# Designing a minibinder against thiamine-phosphate synthase

The target was thiamine-phosphate synthase from Eubacteriales.

Target sequence: MDSMIHVVNIRRNKEIPIMKVSGRDLKLYAVTDRKWVGEQSLEEQIEEALAAGVTFLQLREKHMEKDELLEEAKRIGEIAKRHQVPFLIDDDVEMAIACGADGVHIGQKDMPPKRARELLGEDKILGVTARTLEQAKSAWEQGADYLGVGAAFPTSTKDDTEVITKETIREICEAVPIPVVVIGGITKEKIRELRNCKAAGVAVVSAIFASEDITGAVKSLKKEVEENLWAD

Starting binder sequence: MKEKKISQDEYEDLKEFYYYFSRLAFKLAESSDDEEKRRKYLEELYELYEEFEDFLEKLGSKEQAERAAKIAFNVFLFFLKNL

This is the structural model for those sequences.
């Protein structure tokens, strides 16, 4: 069932692509990291996270052979489908198509968004990382369906990742018609610092997958987003 | 004086109108030499504008309705500059 609520009715019968991603879909966006796999397999971690209320899922894998990754991505895609959660592949447009994912997320160092859109066609989801107003507008014009905007806070592993201000996040959110999810250094405790930035939600990795209690982590993160990200 | 703030749902609905106004503007700009496509897109614009007017009537805040109207007007100015 399509979970997106549509206020514009005339678009479904015209040549204009339907809006594929609502801000409601991006409330809590999980990005995988095999680094935290222990007694639970990655698939078991994902199953638990989706059952607990993750709303959007990205598979990010750096070190797996392509044939093995394809089979993993197909299995994870079936899990996401059962939970009615959109499932995206990190970077690799060809892998997203091959495994039947709902789309791809690309960064500024990957192929241009216009090229990714051409390869994906009009029906697949295209997410793009942006950190400036100019990057955000360009990504929207080139066919992005949503933006990942960050880094919102310092992140532990990349000294060259620039932190952007809440004011920049808000300017981006207000300048483009597509929804924004905030990324980079997000923890439960920091979500309130993003209050009223106009983002639809947050994207997290370790806040979910490094937790010994994934279900508890997801539920508390989702509650924090619902109570403190959008407030007067 | 306290003003009613828009809900997150109303904000998302405004973004959906902004999305389709913008996409339609792109289609019109791309179709400058195709009279049939331009006519079709102008009909879609008219229908979208009517839906938007109905939406504006339902908004509970005059200030937010004026902000929404300014967004739609700026999209219309984009169309005019590209005709």
């Amino acid at each position: 069932m399509d979970s997106m609520i549509h206020v514009v009715n005339i678009r479904r019968n015209k040549e204009i692509p339907i809006m594929k991603v609502s801000g409601r879909d991006l409330k809590l966006y999980a990005v995988t990291d095999r680094k935290w796999v222990g007694e639970q397999s990655l698939e078991e971690q994902i199953e638990e996270a989706l059952a607990a209320g993750v709303t959007f899922l990205q598979l990010r894998e750096k070190h797996m052979e392509k044939d093995e990754l394809l089979e993993e991505a197909k299995r994870i895609g079936e899990i996401a489908k059962r939970h009615q959660v959109p499932f995206l592949i990190d970077d690799d447009v060809e892998m997203a198509i091959a495994c039947g994912a709902d789309g791809v997320h690309i960064g500024q160092k990957d192929m241009p968004p216009k090229r990714a859109r051409e390869l994906l066609g009009e029906d697949k989801i295209l997410g793009v990382t942006a950190r400036t107003l100019e990057q955000a507008k360009s990504a929207w014009e080139q066919g992005a369906d949503y933006l990942g905007v960050g880094a919102a806070f310092p992140t532990s592993t990349k000294d060259d990742t620039e932190v952007i201000t809440k004011e920049t996040i808000r300017e981006i959110c207000e300048a483009v018609p597509i929804p924004v999810v905030v990324i980079g250094g997000i923890t439960k405790e920091k979500i309130r610092e993003l209050r009223n930035c106009k983002a639809a939600g947050v994207a997290v990795v370790s806040a979910i997958f490094a937790s010994e209690d994934i279900t508890g982590a997801v539920k508390s993160l989702k509650k924090e987003v619902e109570e403190n990200l959008w407030a007067d | 004086m306290k003003e009613k703030k828009i809900s997150q749902d109303e904000y998302e609905d405004l973004k959906e109108f902004y999305y389709y106004f913008s996409r339609l503007a792109f289609k019109l700009a791309e179709s400058s030499d195709d009279e049939e496509k331009r006519r079709k897109y102008l009909e879609e614009l008219y229908e979208l504008y009517e839906e938007f007017e109905d939406f504006l009537e339902k908004l509970g805040s005059k200030e937010q309705a004026e902000r929404a109207a300014k967004i739609a007007f700026n999209v219309f100015l984009f169309f005019l500059k590209n005709l």

All structures and outcomes described here were predicted by computation, and none was measured in an experiment.

## The first helix and the target's N-terminal segment

The first variant was Q8I+F17I+Y20E. In the starting binder, which served as the reference, Q8 lay against target W230 and F17 against target V7 and V8. Y20 touched target V8, R11, I16, I18 and M19 and hydrogen-bonded to the M19 backbone. The variant was predicted to bind far more weakly, and it could not be placed reliably. Removing two aromatic rings and putting a charge on a largely hydrophobic patch was a plausible cause.

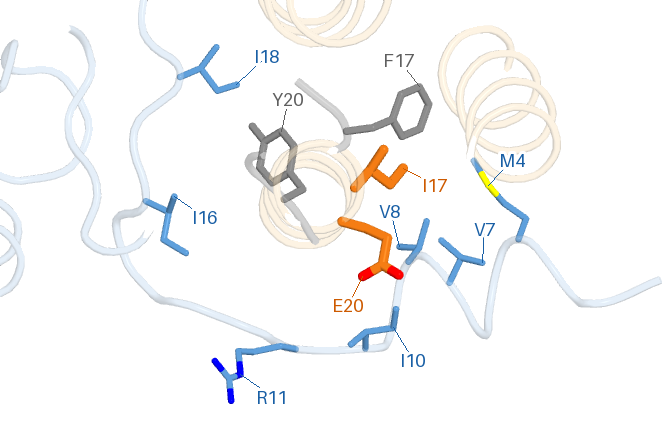
Y20E and F17I near target V7, V8, R11, I16 and I18, with old side chains gray, new ones orange and target residues blue. Throughout, dashed lines are the polar contacts of just the one model drawn; the text follows the consensus of the predictions, so the two can differ.

Next came K15M+S22F. Binder K15 hydrogen-bonded to the backbone of target C173, V176 and I178 and rested on P177, while S22 touched target W140. By the score, this pair was far inferior. M15 lay on target P177 and I178 and F22 on W140, but binder Y18 lost its contacts with target A175 and V176. Methionine may have compensated poorly for the lost hydrogen bonds, or the ring at 22 may have crowded the interface.

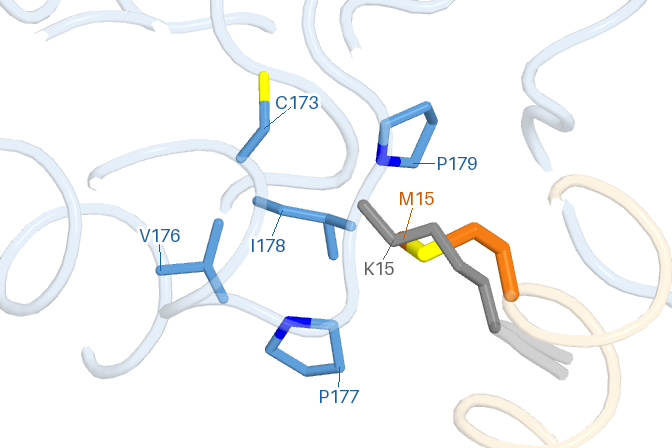
K15M beside target C173, V176, P177 and I178.

Q8R+K15I+Y19M changed the same lysine, the glutamine on target W230, and Y19, which hydrogen-bonded to the backbone of target P17 and touched M19, W140 and I178. The combination was expected to reduce affinity sharply and gave no dependable pose. Methionine has neither tyrosine's ring nor its hydroxyl, which may have mattered, though the three effects could not be separated.

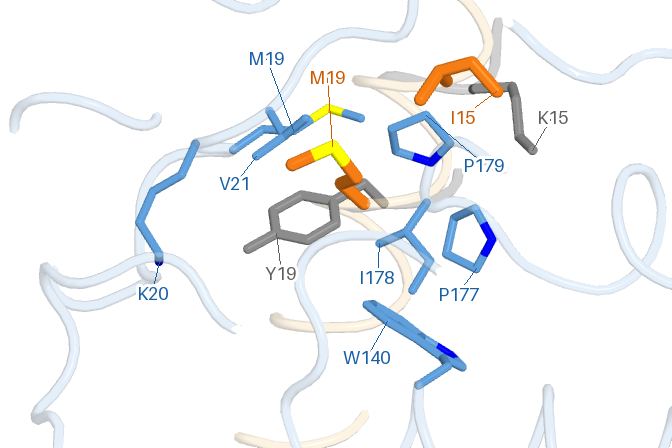
Y19M and K15I laid onto the earlier design's pose, near target M19, W140, P177 and I178.

In I6Y+K15F+L24M, the residues replaced were I6, which grazed target W230, K15 with its backbone hydrogen bonds, and L24, which rested on target I16. Much weaker binding was predicted, with no clear position on the target. A rigid ring at 15 perhaps fitted badly beside the target's P177 loop.

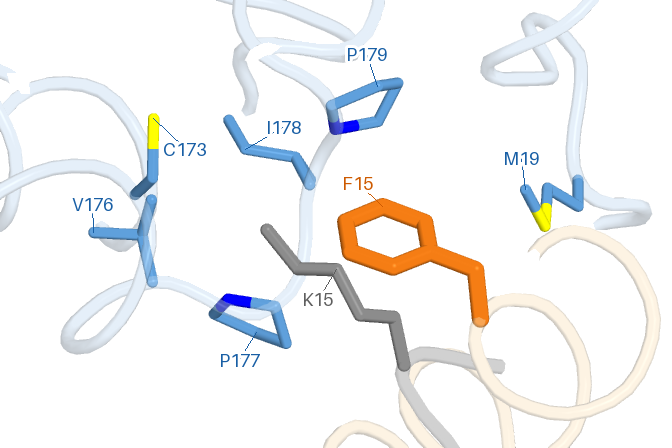
K15F near target M19, C173, V176, P177 and I178.

F17V+Y20F returned to the two binder rings that shared target V8. The variant was far inferior by the score, and its placement was uncertain. Valine offered less surface than F17, and phenylalanine lacked the hydroxyl with which Y20 could bond to the target backbone. Either loss might have been responsible.

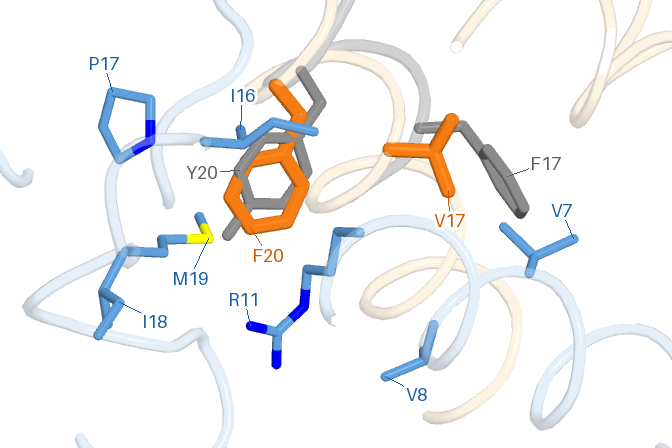
Y20F and F17V facing target V7, V8, R11, I16 and M19.

## Along the first helix, from target K198 to I16

Y11F+F26K altered Y11, which lay against target K198 and W230, and F26, which lay against target W140 and E141. This variant was predicted to bind more tightly and became the reference. F11 now touched target C173, E174 and K198, whereas K26 made no lasting contact. Binder K40 and E44 gained contacts with target E15, while E16 lost those with target H6 and V7. Dropping the hydroxyl may have let the ring at 11 settle better, but neither replacement was tested alone.

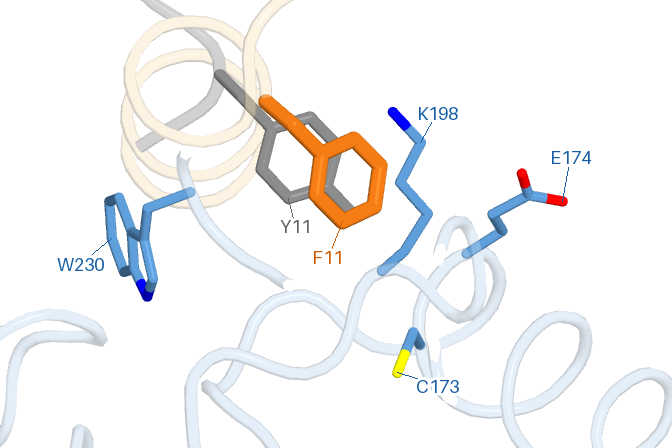
Y11F among target C173, E174, K198 and W230.

K15L+E16G+K27M was built on that design. Binder K15 still bonded to the backbone around target P177, E16 touched target M19, and K27 only brushed target I16. The trio was expected to enhance affinity, and it was carried forward as the new reference.

The pose shifted. L15 lay across target P177, I178 and P179, G16 scarcely reached M19, and M27 rested on E15 and I16. Binder F11 gained target W230 and E12 gained a hydrogen bond to the G23 backbone, while Q8 let go of K198 and A199. The lysine's hydrogen bonds were thus dispensable in this setting. Since methionine, isoleucine and phenylalanine at 15 had all appeared in much poorer variants, hydrophobicity alone was an unlikely explanation. Leucine's shape, the room left by glycine or the added methionine contact could each have helped.

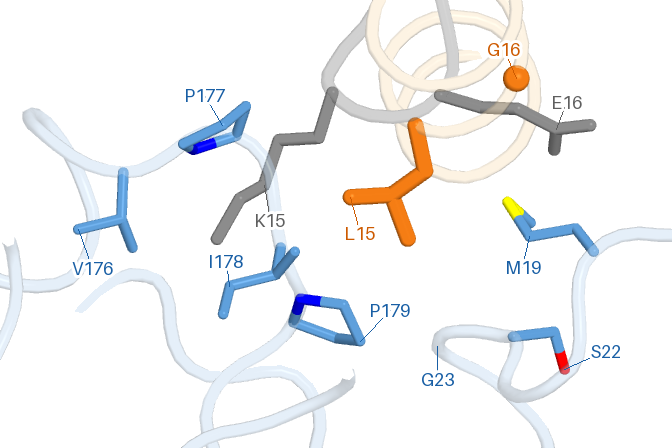
K15L and E16G near target M19, G23, P177, I178 and P179.

## The contact with target G23 and R24

E12D+D54W shortened E12, which lay against target G23 and R24 and hydrogen-bonded to their backbone. Binder D54, in the second helix, had no regular target partner. Predicted binding was far weaker, and no reliable pose emerged. Aspartate is one methylene shorter than glutamate and may have needed a less favorable approach to that backbone, though the bulky tryptophan was also a suspect.

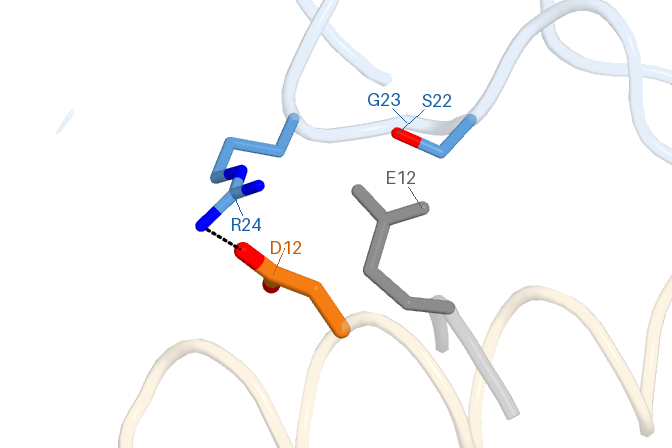
E12D beside target S22, G23 and R24.

E12D+L24F paired the same shortening with a ring in place of the leucine on target I16. The score rated it far inferior, and the binder's position was again unresolved. The shared aspartate cast more suspicion on position 12, without clearing phenylalanine at 24.

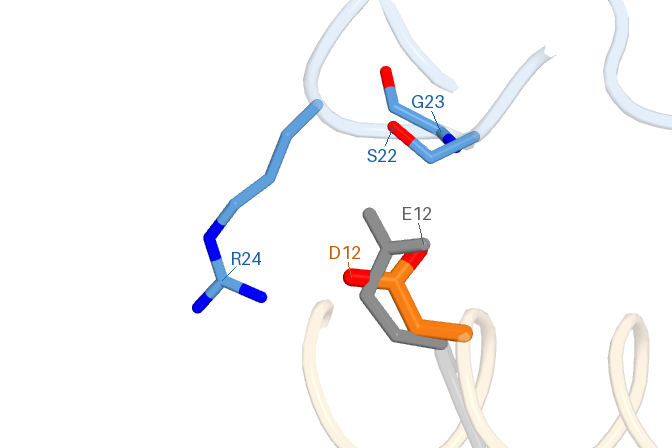
E12D laid onto the earlier design's pose, beside target S22, G23 and R24.

## The side facing target W140 and P177

S22H+L80I changed two binder residues that had no steady contact with the target in the reference. A large reduction in affinity was expected, and the complex could not be modelled with confidence. The contacts did not explain this, although histidine might have needed more room than serine.

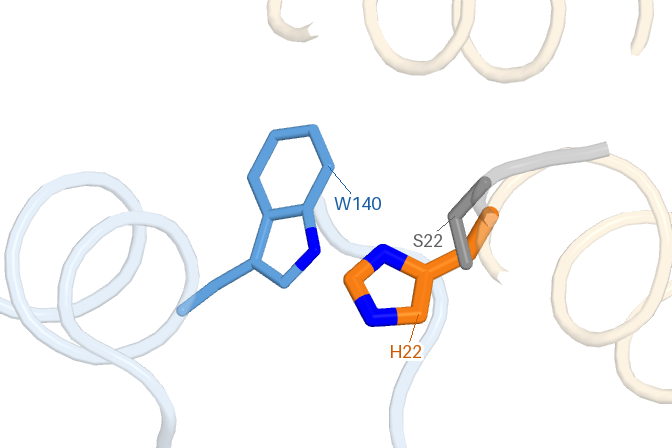
S22H near target W140.

K4L+Y18R replaced K4, a loop residue with no lasting target contact, and Y18, which lay on target P177. This design was predicted to bind much more weakly. L4 stayed free, while R18 kept P177 and hydrogen-bonded to the backbone of target C173, E174 and V176. The pose moved, however, and although binder Y19 and Y20 found new contacts, L15 lost target I178 and P179 and Y19 lost I16. The new hydrogen bonds apparently did not repay the disturbed packing.

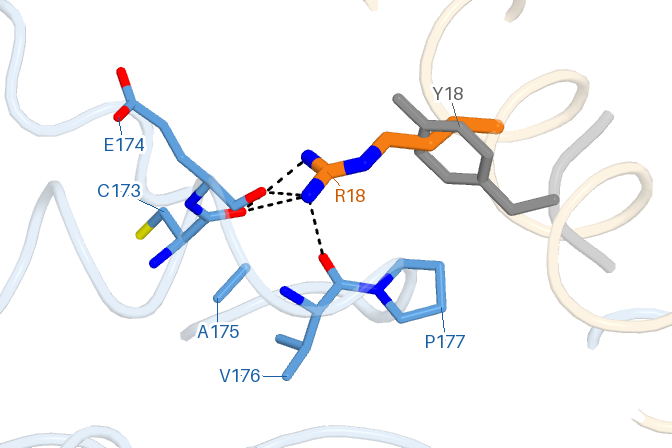
Y18R beside target C173, E174, V176 and P177.

E12D+Y18R combined changes to the glutamate at target G23 and R24 and the tyrosine on target P177. It proved far inferior by the score. D12 kept the backbone hydrogen bonds and added a salt bridge to target R24, and R18 bonded to the target backbone as before. In the shifted pose, binder Y19 lost target I16, and E47 and E51 lost their salt bridges to target R11. Good local bonds may therefore have come at the expense of the overall fit.

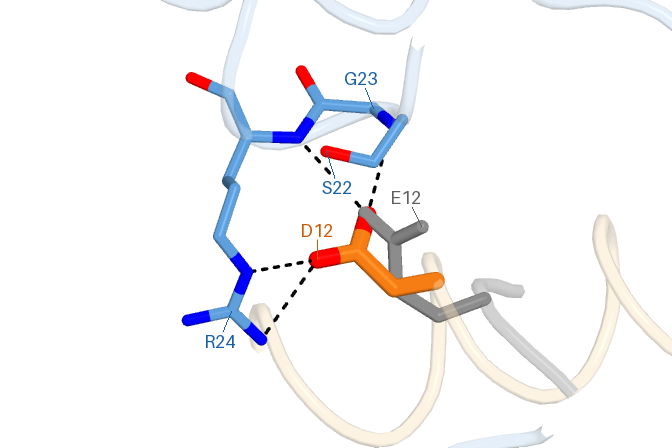
E12D next to target S22, G23 and R24.

## The flanking helices and the central patch

K5R+F52N+Q64I involved K5, which touched target D232, F52, which had no steady target contact, and Q64, which skimmed target E174 and K198. The variant was expected to reduce affinity greatly and had no trustworthy pose. Such light contacts explained little. Polar asparagine at 52 might instead have weakened the binder's own helical packing.

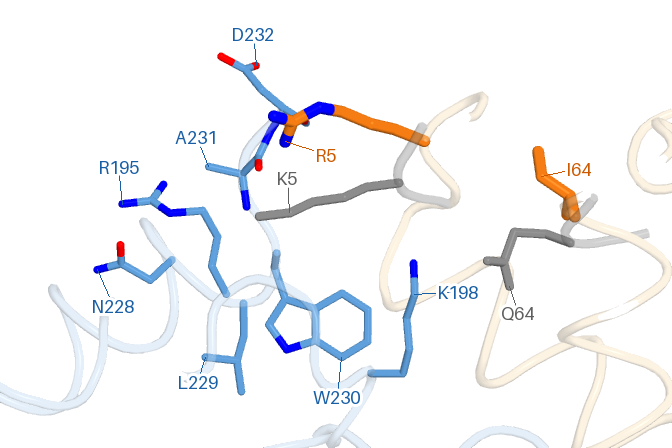
K5R and Q64I laid onto the earlier design's pose, near target K198, W230 and D232.

F17L+E47K+F78L affected all three helices. Binder F17 rested on target V8, E47 formed a salt bridge with target R11, and F78 lay on target W140 and E141. The prediction was for far weaker binding, without a settled pose. Lysine probably repelled the arginine that glutamate had attracted, and both leucines offered less surface than the rings they replaced.

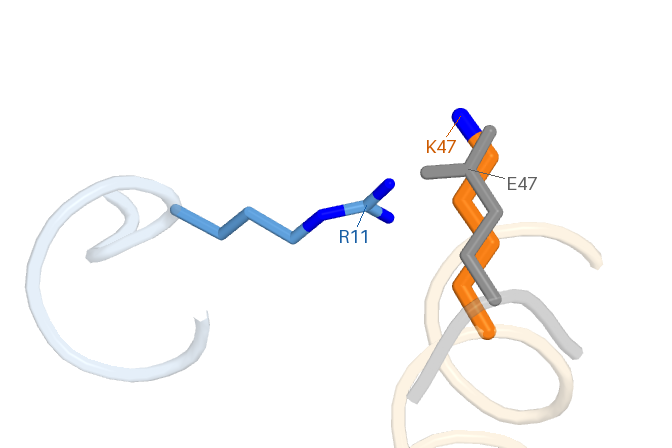
E47K laid onto the earlier design's pose, facing target R11.

L15I+Y20L+L24I changed L15 on target P177, I178 and P179, Y20 on target V8, R12 and I16, and L24 on target I16. Although all the new residues were hydrophobic, the variant was far inferior by the score and could not be positioned reliably. Isoleucine branches close to the backbone and suits helices less well than leucine, which may have compounded the loss of the tyrosine.

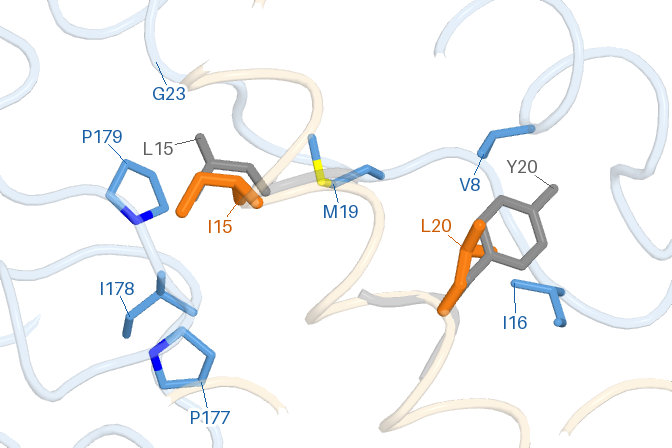
L15I and Y20L laid onto the earlier design's pose, near target V8, I16, P177 and I178.

In S22H+L48V, neither original binder residue kept up a contact with the target. Binding was predicted to be much weaker, and the pose was undetermined. The contacts gave no reason, though the smaller valine could have loosened packing within the binder.

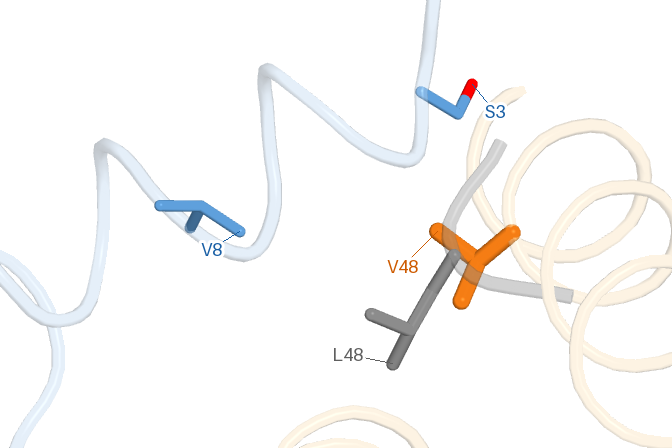
L48V near target S3 and V8.

S22H+S31A also replaced residues without steady target contacts, the second in a binder loop. This pair was expected to lower affinity substantially and yielded no convincing pose. Every variant with histidine or phenylalanine at 22 had fared much worse than its reference, suggesting little room for a ring there, although none isolated that change.

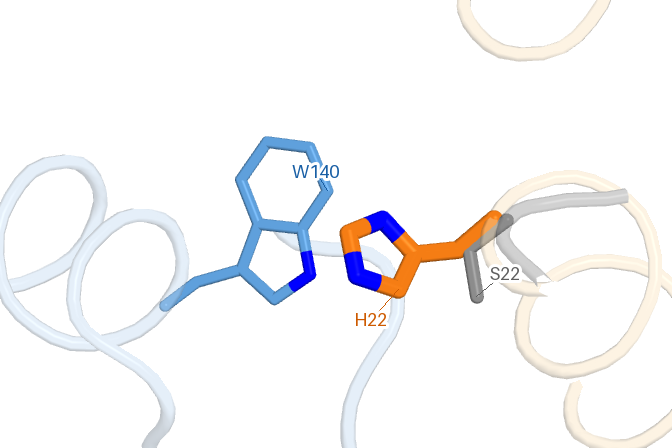
S22H laid onto the earlier design's pose, near target W140.

## The whole complex

The best design carried Y11F+K15L+E16G+F26K+K27M. It was far superior to the start by the score, and its interface was predicted with confidence.

Final binder sequence: MKEKKISQDEFEDLLGFYYYFSRLAKMLAESSDDEEKRRKYLEELYELYEEFEDFLEKLGSKEQAERAAKIAFNVFLFFLKNL

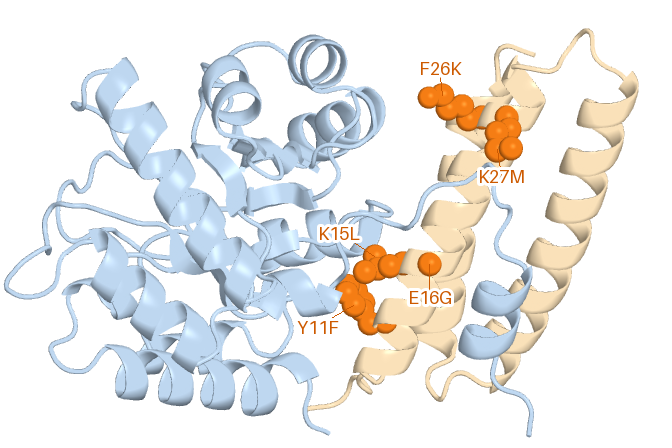
The final complex, with the target pale blue, the binder pale orange and side chains that differ from the start shown as orange spheres.

## What the target wants from a binder

The predictions favored a largely hydrophobic first helix. Binder F17, Y19, Y20, L24 and M27 covered target V8 and the stretch from E15 to M19, with Y19 also bonding to the P17 backbone. L15 and Y18 lay on the target's P177 loop, and F11 on W230. Aromatic side chains were preferred at binder positions 17 to 20, and leucine at 15 worked in company with G16 and M27.

Polar partners surrounded this core. Binder E12 reached the backbone of target G23 and R24, D9 paired with R24, E47 and E51 with R11, and K40 with E15. From the third helix, R67 paired with target E174, while V75 and F78 covered W140.

The predictions argued against shortening binder E12, putting a ring at 22 or arginine at 18, reversing the charge at 47, and swapping F17, Y20 or L24 even for similar residues. Because every variant combined replacements, these preferences remained inferences. On balance, the predictions favored preserving the fit of the whole helix over adding individual hydrogen bonds.